The target is a winged helix DNA-binding domain-containing protein from the Terrabacteria group, possibly just one domain of it.

Target sequence: MTDHGSDSALFTWKDFSRFVQVAPVARGWLVLWGHYREMGRVRELRGNRTYADLTGVRRRVADSVFELTRDQALVTEALVRFDHTPFPTLSRDPQPTSL

Starting nanobody, numbered sequentially along the chain: QVQLVESGGGLVQAGGSLRLSCAASGRTSSIAAMGWFRQAPGKEREFVAVVSLSSGSTDYAHSVKGRFTISRDNAKNTVYLQMNSLKPEDTAVYYCAVAEIIVGELYFLYWGQGTQVTVSS

Co-folded model of the target and the binder:
């Protein structure tokens, strides 16, 4: 059974089948956007992009919501939710890797 | 860059069978799964079947379970869809698709151009 939404995502915006997600990655933040299919069991990806900081992430979230919906009110709603999300500060200390 | 080439579509009578093939080329080292989707006129694209290239595990849409079988060859870059007991409702353009694991989840992100399957009554 496929889980809906990523376990790694710190932010998920959803409207019907549309999604925009934000997850931490090794050197910043990954934004993913697209459509859920098969009643949420399957993820069709429209795009993804990595950003160094949350300013770029916020802009990408807005752009992705607009690309998926063409609805400025939904963009505003998504950004209100984004602005209330408690994103962690990315550590500057070295982390051990398994490589 | 992953390029997908589907083949095997055509016209078949209800109750018949058809076998689709899909070959992946290009940057294939990151492929985690391959699958099939379909789109009938006036409808949204829907999932049909998927196979994991690492484990061989399969999954199917409820509408095709028991009638369709997805399989792969030993090279892991070619998959097949065996379609049995075909119904007019199976008429659609069938797309091969490739998925990658991104932040722990499977996302379908590369698509073929599609092959037409038409099932006449």
């Amino acid at each position: 059974m496929t889980d809906h939404g990523s376990d790694s995502a710190l932010f998920t915006w959803k409207d019907f089948s549309r999604f925009v997600q934000v997850a931490p990655v090794a050197r910043g933040w990954l934004v993913l956007w697209g459509h859920y299919r098969e009643m949420g069991r399957v993820r069709e990806l429209r795009g993804n992009r990595t950003y160094a900081d949350l300013t770029g992430v916020r802009r990408r979230v807005a752009d992705s919501v607009f690309e998926l919906t063409r609805d400025q009110a939904l963009v505003t709603e998504a950004l209100v939710r984004f602005d209330h999300t408690p994103f962690p500060t990315l550590s500057r200390d070295p982390q051990p890797t398994s490589l | 860059q992953v390029q997908l080439v589907e083949s095997g579509g055509g016209l078949v009578q209800a109750g018949g069978s058809l076998r689709l093939s899909c070959a992946a080329s290009g940057r294939t080292s990151s492929i985690a799964a391959m699958g099939w989707f379909r789109q009938a006129p006036g409808k949204e694209r829907e999932f049909v079947a998927v196979v994991s290239l690492s484990s061989g595990s399969t999954d199917y849409a409820h509408s095709v379970k028991g009638r369709f079988t997805i399989s792969r060859d030993n090279a892991k870059n070619t998959v097949y869809l065996q379609m049995n007991s075909l119904k007019p409702e199976d008429t659609a353009v069938y797309y091969c698709a490739v998925a990658e694991i991104i932040v722990g989840e499977l996302y379908f992100l590369y698509w073929g151009q599609g092959t037409q399957v038409t099932v006449s009554s």

Nothing here was measured: the structures were predicted, and each mutation's effect comes from comparing one computed interface with another.

Round 1 tested Y107W in the nanobody's CDR3 loop. Tyr107 lay against the target's Phe19, Leu32, Arg43 and Leu45 and made a hydrogen bond to its Gln21. The predicted effect was strongly negative, and the starting design remained the baseline. The tryptophan variant could not be placed on the target with any confidence. Tryptophan is aromatic too, but it is bulkier and carries its hydrogen-bond donor in a different place, so it probably could not reproduce tyrosine's combination of fit and polar contact.

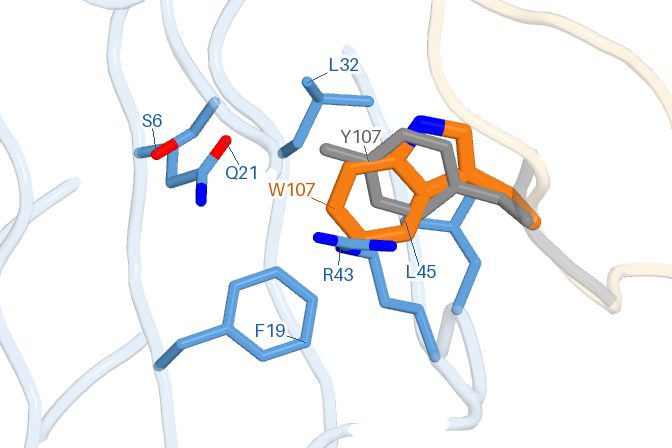
Y107W among the target's Phe19, Gln21, Leu32, Arg43 and Leu45, with the old side chain in gray, the new one in orange and target residues in blue. In every panel, a dashed line is a polar contact in that particular model; some don't hold up in repeat predictions, and the text doesn't count them.

In round 2, the mutation was F108I, one step along CDR3. The ring of Phe108 rested on the target's Val42, while its backbone paired with those of the target's Arg43 and Leu45, much as neighboring strands do in a sheet. This had a large negative predicted effect and was dropped. No reliable arrangement of the complex emerged. Isoleucine is hydrophobic and well suited to strands, which suggests that this position depends on the particular shape of the phenyl ring.

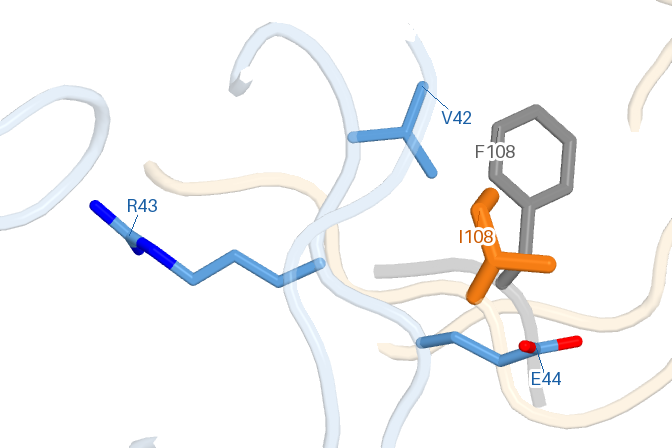
F108I beside the target's Val42, Arg43 and Glu44.

Round 3 removed a charge from CDR3 with E105Q. Glu105 touched the target's Ser6 and Arg43, forming a salt bridge with the arginine. The predicted effect was positive, and the variant became the baseline. Gln105 stayed against Arg43, with a hydrogen bond replacing the salt bridge. Giving up an ion pair may seem costly, but exposed salt bridges are often worth little, and the target's acidic Asp7 lies close by. A neutral side chain may have suited this mixture of charges better.

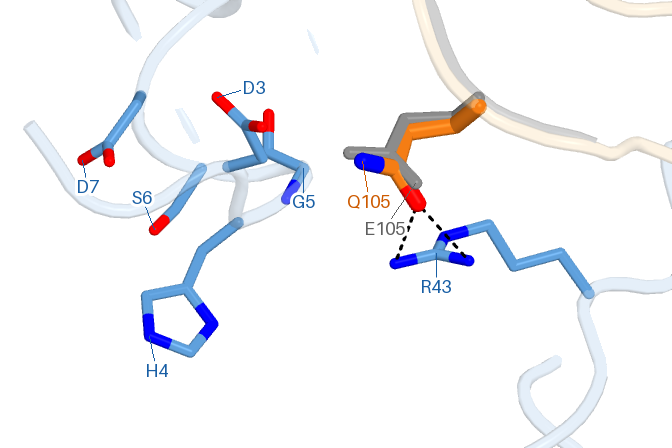
E105Q with the target's Arg43 and the stretch from Asp3 to Asp7.

Next, round 4 added a single methyl group to CDR3 through V103I. In the baseline, Val103 touched the target's Ala23 and made a backbone hydrogen bond to its Ser8. The mutation was carried forward, its predicted effect being positive. Ile103 kept Ala23, reached the target's Asp7, Ala9 and Leu32 as well, and paired backbone to backbone with Ser8. Nearby, the hydrogen bond to the target's Arg43 passed from the nanobody's Gln105 to its Tyr107. The longer side chain probably filled a hydrophobic space between the target's N-terminal loop and its strands that valine had left partly empty.

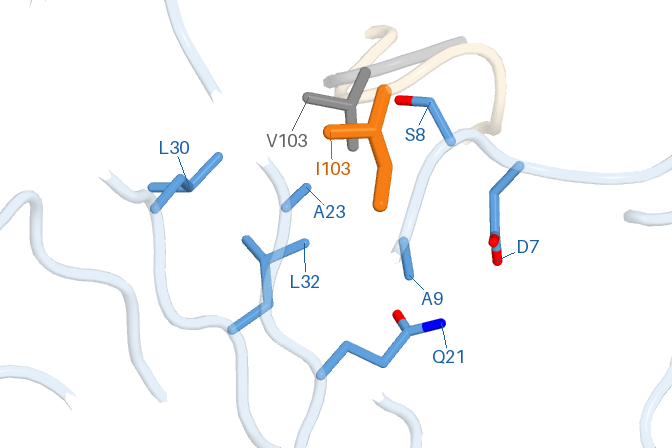
V103I with the target's Asp7, Ser8, Ala9, Ala23 and Leu32.

Round 5 put an aromatic ring at the same position with I103Y, replacing the isoleucine that nestled among the target's Asp7, Ala9, Ala23 and Leu32. Here the prediction showed a large negative effect, so Ile103 stayed. The model found no convincing way to dock the variant. A space that takes an extra methyl group need not take a whole phenol ring, and tyrosine was likely too large for it.

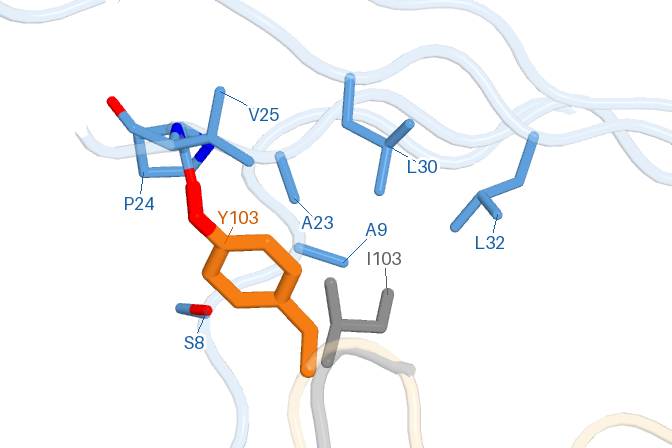
I103Y near the target's Ser8, Ala9, Ala23, Pro24 and Leu32.

Round 6 moved to CDR2 with S52T. Ser52 was in contact with Met1, at the very beginning of the target chain. The predicted effect was neutral, leaving the baseline as it was. Thr52 had no consistent partner on the target. Chain ends tend to be mobile, so the contact with Met1 may have contributed little in the first place.

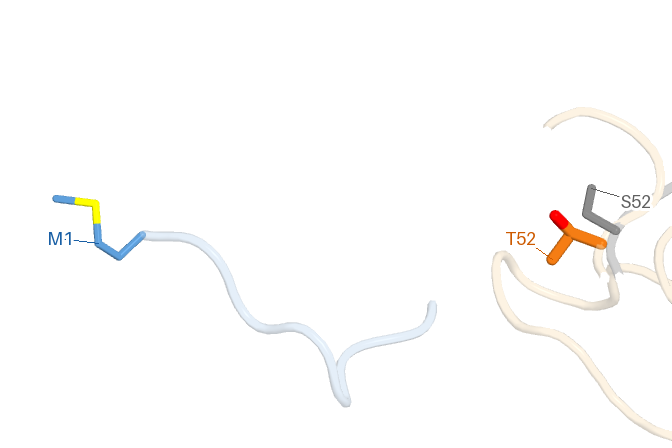
S52T next to the target's Met1.

In round 7, I103S substituted a small polar side chain for the CDR3 isoleucine, which touched the target's Asp7, Ala9, Ala23 and Leu32 and shared a backbone bond with its Ser8. The result was a sharply negative predicted effect, and the serine was discarded. The variant's position on the target was uncertain. Serine can in principle make the same backbone bond, so the likely loss was the hydrophobic filling. Together, valine, tyrosine and serine pointed to a site that favors a nonpolar side chain of about isoleucine's size.

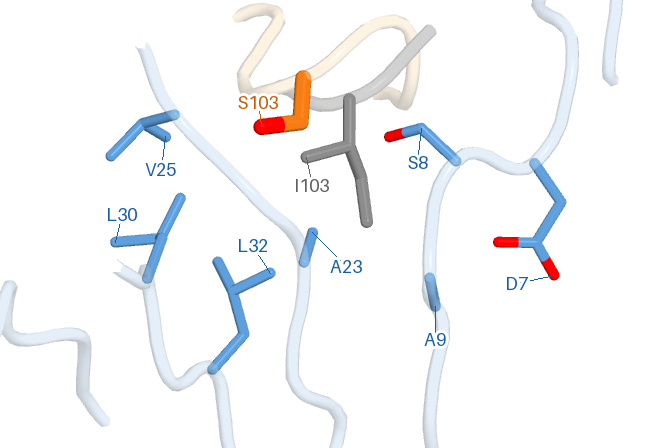
I103S with the target's Asp7, Ser8, Ala9, Ala23 and Leu32.

Round 8 tried L109F, where the CDR3 leucine leaned on the target's Leu45. The prediction was essentially unchanged, and Leu109 was retained. Phe109 met the same target leucine. Elsewhere, the nanobody's Phe37 gained a contact with the target's Glu44, and the nanobody's Arg45 lost a backbone hydrogen bond to the target's Arg37. Position 109 seemed to have room for either hydrophobic side chain, with no evident reward for the larger one.

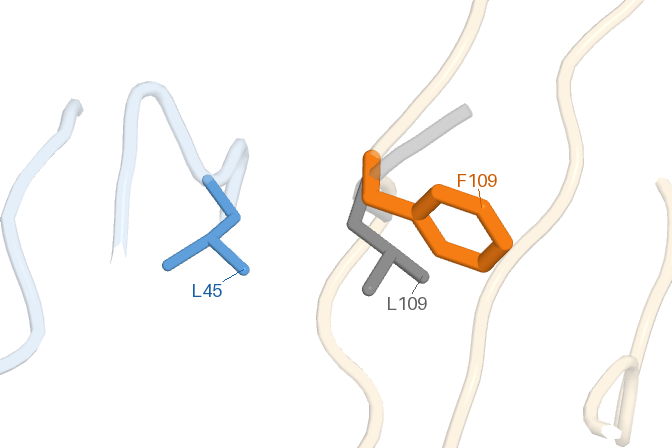
L109F alongside the target's Leu45.

The mutation in round 9 was Y107L. By now the nanobody's Tyr107 was hydrogen-bonded to both Gln21 and Arg43 of the target, while still lying against Phe19, Leu32, Arg43 and Leu45. Its replacement had a strongly negative predicted effect, and the baseline stood. No trustworthy complex was obtained. Leucine is hydrophobic but has neither a flat ring nor a hydroxyl group. Since tryptophan had also fared badly, the site probably favors tyrosine's combination of shape and hydrogen bonding, although these variants could not separate the two.

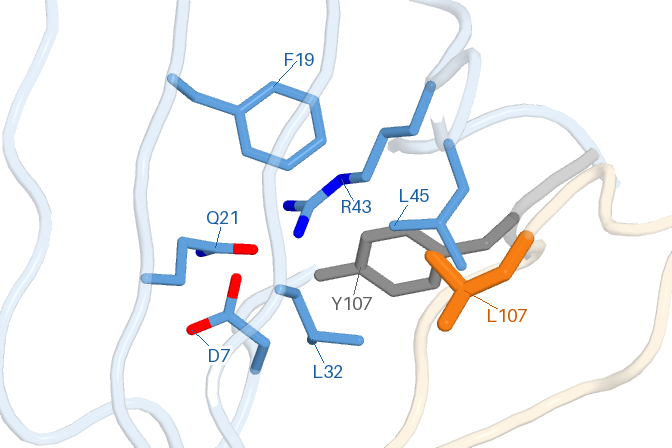
Y107L laid onto the baseline's pose, with the target's Phe19, Gln21, Leu32, Arg43 and Leu45.

Round 10 enlarged a CDR2 residue with V50Y. Val50 had been touching the target's Met1. The predicted effect came out positive, and Tyr50 joined Ile103 and Gln105 in the new baseline. The tyrosine only grazed the target's Val42, and the nanobody's Leu106 lost its own contact with Met1. These contacts do not explain the gain. The ring might have supported neighboring parts of the nanobody, but that is a guess.

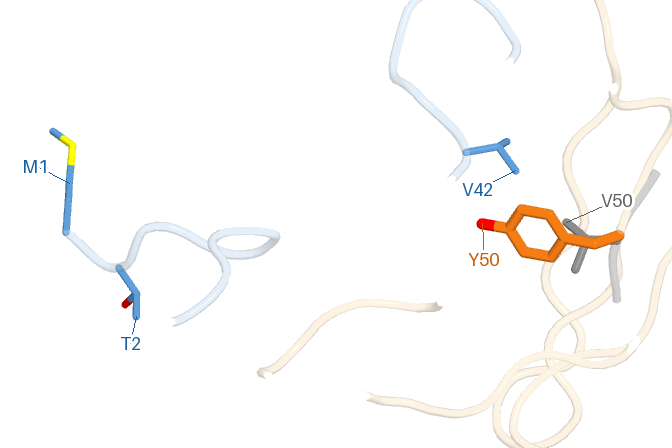
V50Y with the target's Met1, Thr2 and Val42.

Round 11 introduced a negative charge into CDR3 with L106D. Leu106 made only a glancing contact with the target's Arg43. The effect was predicted to be large and negative, so the leucine was kept. The model could no longer settle on a binding mode. The loss of so faint a contact hardly accounts for this. Leucine may have helped hold CDR3 in shape, or aspartate may have been poorly solvated near the target's nonpolar Val25 and Leu30. Either way, a residue with little direct contact was not necessarily free to change.

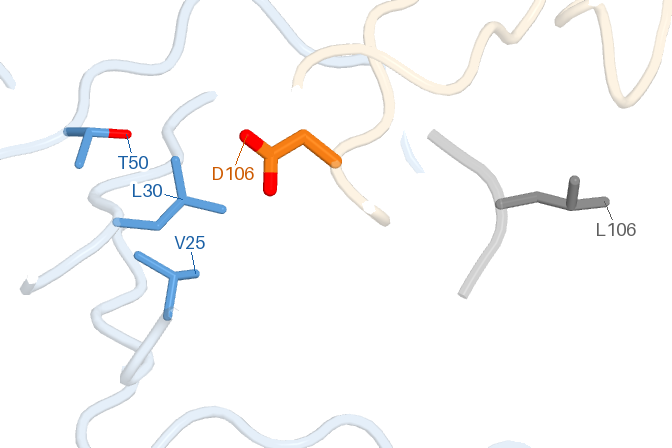
L106D laid onto the baseline's pose, near the target's Val25, Leu30 and Thr50.

In round 12, F108Y added a hydroxyl group to the CDR3 ring that sat on the target's Val42, at the residue whose backbone paired with the target's Arg43 and Leu45. A large negative predicted effect left the baseline in place. Tyr108 preserved all of those local contacts, but the nanobody's framework contacts shifted. Its Arg45, Tyr60 and His62 lost backbone hydrogen bonds to the target's Arg37, Arg41 and Glu38, respectively. Its Phe47 gained a contact with the target's Met1 and a backbone hydrogen bond to Glu38, while its Glu46 came close to that same, like-charged glutamate. The hydroxyl may have been hard to accommodate, nudging the two proteins into a less favorable alignment.

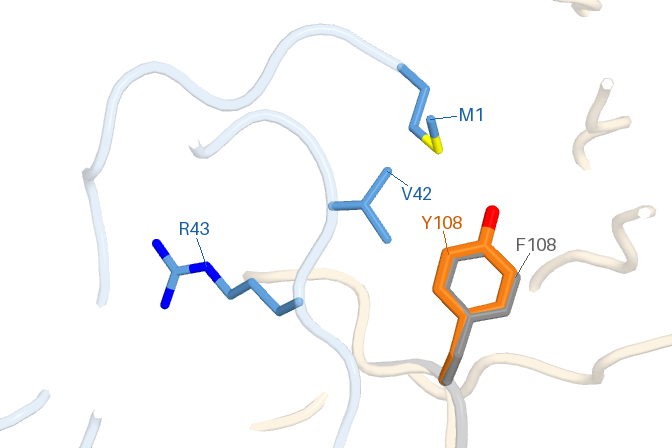
F108Y with the target's Met1, Val42 and Arg43.

Round 13 tested D59T in CDR2, where Asp59 formed a salt bridge with the target's Arg41. The predicted effect was negligible, and the mutation was not adopted. Thr59 only brushed the arginine. The salt bridge thus appeared to be dispensable, perhaps because water competes well for charged groups at the edge of an interface.

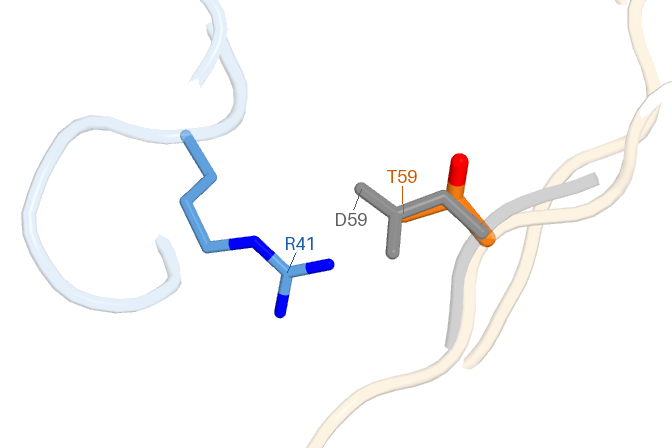
D59T opposite the target's Arg41.

Round 14 revisited I103Y, this time in the baseline containing Tyr50. Ile103 still contacted the target's Asp7, Ala9, Ala23 and Leu32 and paired with the backbone of its Ser8. Once again the predicted effect was strongly negative, and isoleucine stayed. This time the model placed the variant, with Tyr103 touching the target's Ser8, Ala23 and Pro24 but lacking the Ser8 backbone bond and the contacts with Asp7, Ala9 and Leu32. The hydrogen bond to the target's Arg43 also passed back from the nanobody's Tyr107 to its Gln105. This fitted the idea of a ring too large to sit where isoleucine did.

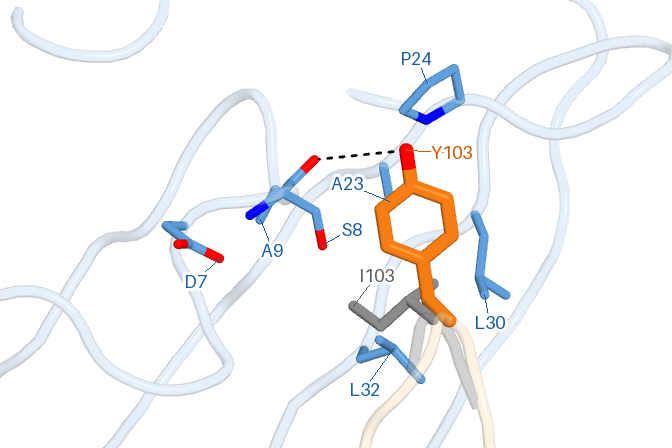
I103Y in the Tyr50 design, with the target's Ser8, Ala9, Ala23, Pro24 and Leu32.

Round 15 shortened a CDR3 side chain with Q105T. In the baseline, Gln105 ran along the target's Gly5, Ser6, Asp7 and Arg43 and made a hydrogen bond to the backbone of Gly5. The predicted effect proved neutral, and the baseline kept its glutamine. Thr105 retained only the Arg43 contact. That suggests the earlier gain at this position owed more to removing glutamate's charge than to glutamine's particular contacts.

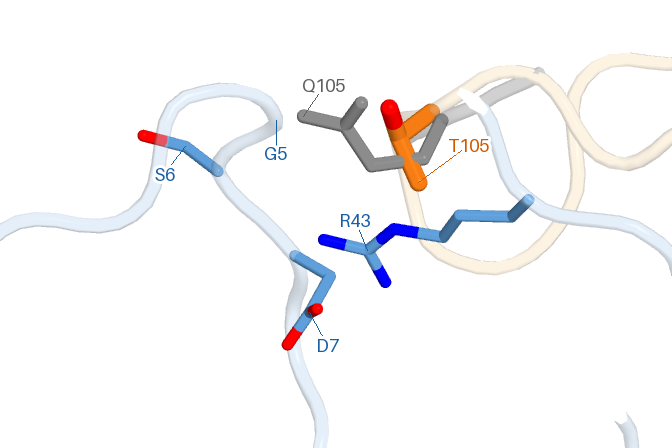
Q105T with the target's Gly5, Ser6, Asp7 and Arg43.

Round 16 made the mutation F108L, exchanging the CDR3 ring over the target's Val42 for a flexible aliphatic side chain. The predicted effect was negative by a wide margin, and Phe108 remained. Leu108 kept the Val42 contact and the backbone pairing with the target's Arg43 and Leu45, and the nanobody's Phe47 gained a backbone hydrogen bond to the target's Glu38. However, the salt bridges from the nanobody's Glu44 to the target's Arg37 and from the nanobody's Arg45 to the target's Glu44 were lost, as was Arg45's backbone hydrogen bond to Arg37. With isoleucine, tyrosine and leucine all faring badly, phenylalanine's exact shape probably helped set how the framework met the target.

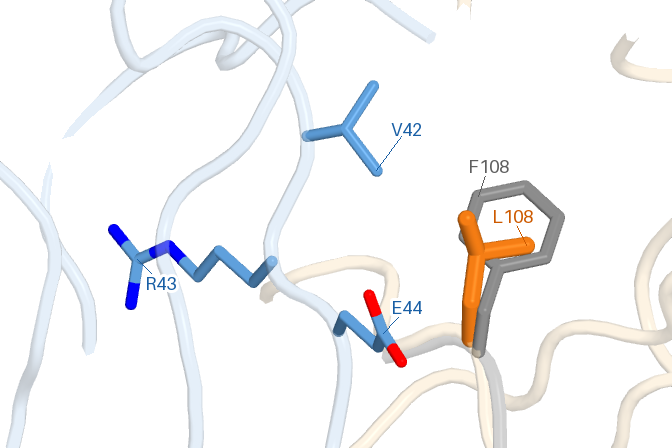
F108L beside the target's Val42, Arg43 and Glu44.

In round 17, I102L swapped one isomer for another at a CDR3 position that contacted the target's Leu32. There was no appreciable predicted effect, so Ile102 was kept. Leu102 made only light contact with the target's Leu32 and Leu45. The branching of this hydrophobic side chain seemed to matter little.

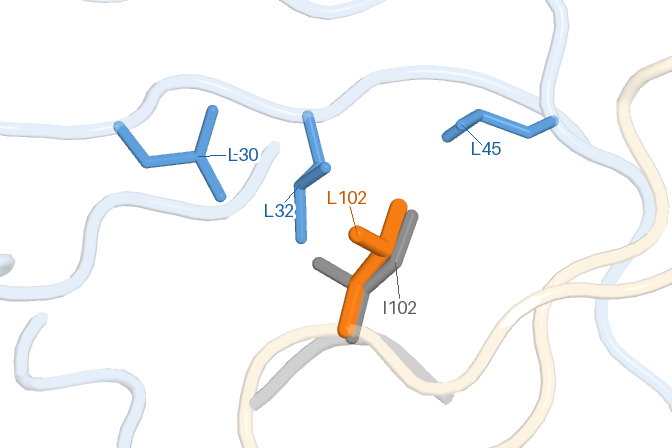
I102L with the target's Leu30, Leu32 and Leu45.

The best design overall was therefore V50Y+V103I+E105Q. Relative to the starting nanobody, the combined predicted effect was strongly positive, and the interface was modelled with confidence.

Final sequence: QVQLVESGGGLVQAGGSLRLSCAASGRTSSIAAMGWFRQAPGKEREFVAYVSLSSGSTDYAHSVKGRFTISRDNAKNTVYLQMNSLKPEDTAVYYCAVAEIIIGQLYFLYWGQGTQVTVSS

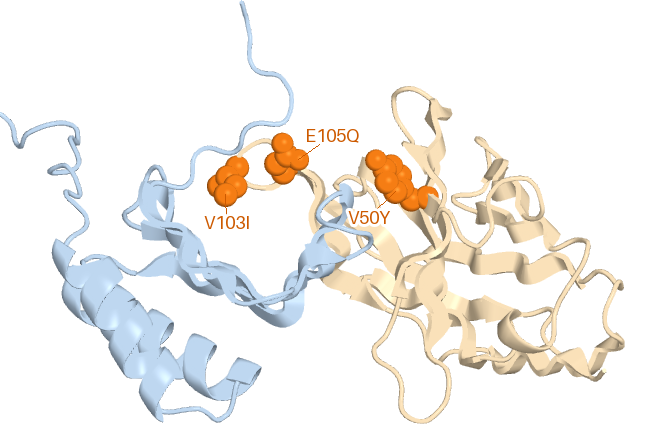
The whole final complex, with the target in pale blue, the nanobody in pale orange and the side chains that differ from the start as orange spheres.

For this target, the predictions favor a CDR3 that pairs with the backbone of the target's Arg43 and Leu45 and fits closely against the neighboring strands. Nanobody positions 103, 107 and 108 appear to carry that interface. Position 103 favors isoleucine, which fills the space by the target's Ala9, Ala23 and Leu32. Position 107 favors tyrosine, with its ring against the target's Phe19, Leu32 and Leu45 and hydrogen bonds to Gln21 and Arg43. Position 108 favors phenylalanine over the target's Val42.

Around that core, the predictions favor a neutral polar residue at nanobody position 105, leucine at 106 and tyrosine at 50, although direct contacts explain neither of the last two. Positions 102 and 109 accepted another hydrophobic residue, and positions 52 and 59 accepted threonine. The framework salt bridges to the target's Arg37 and Glu44 look worth preserving, but they were never mutated directly. The changes to avoid are a bulky ring or a small polar side chain at 103, an acidic residue at 105 or 106, and even seemingly conservative replacements at 107 and 108.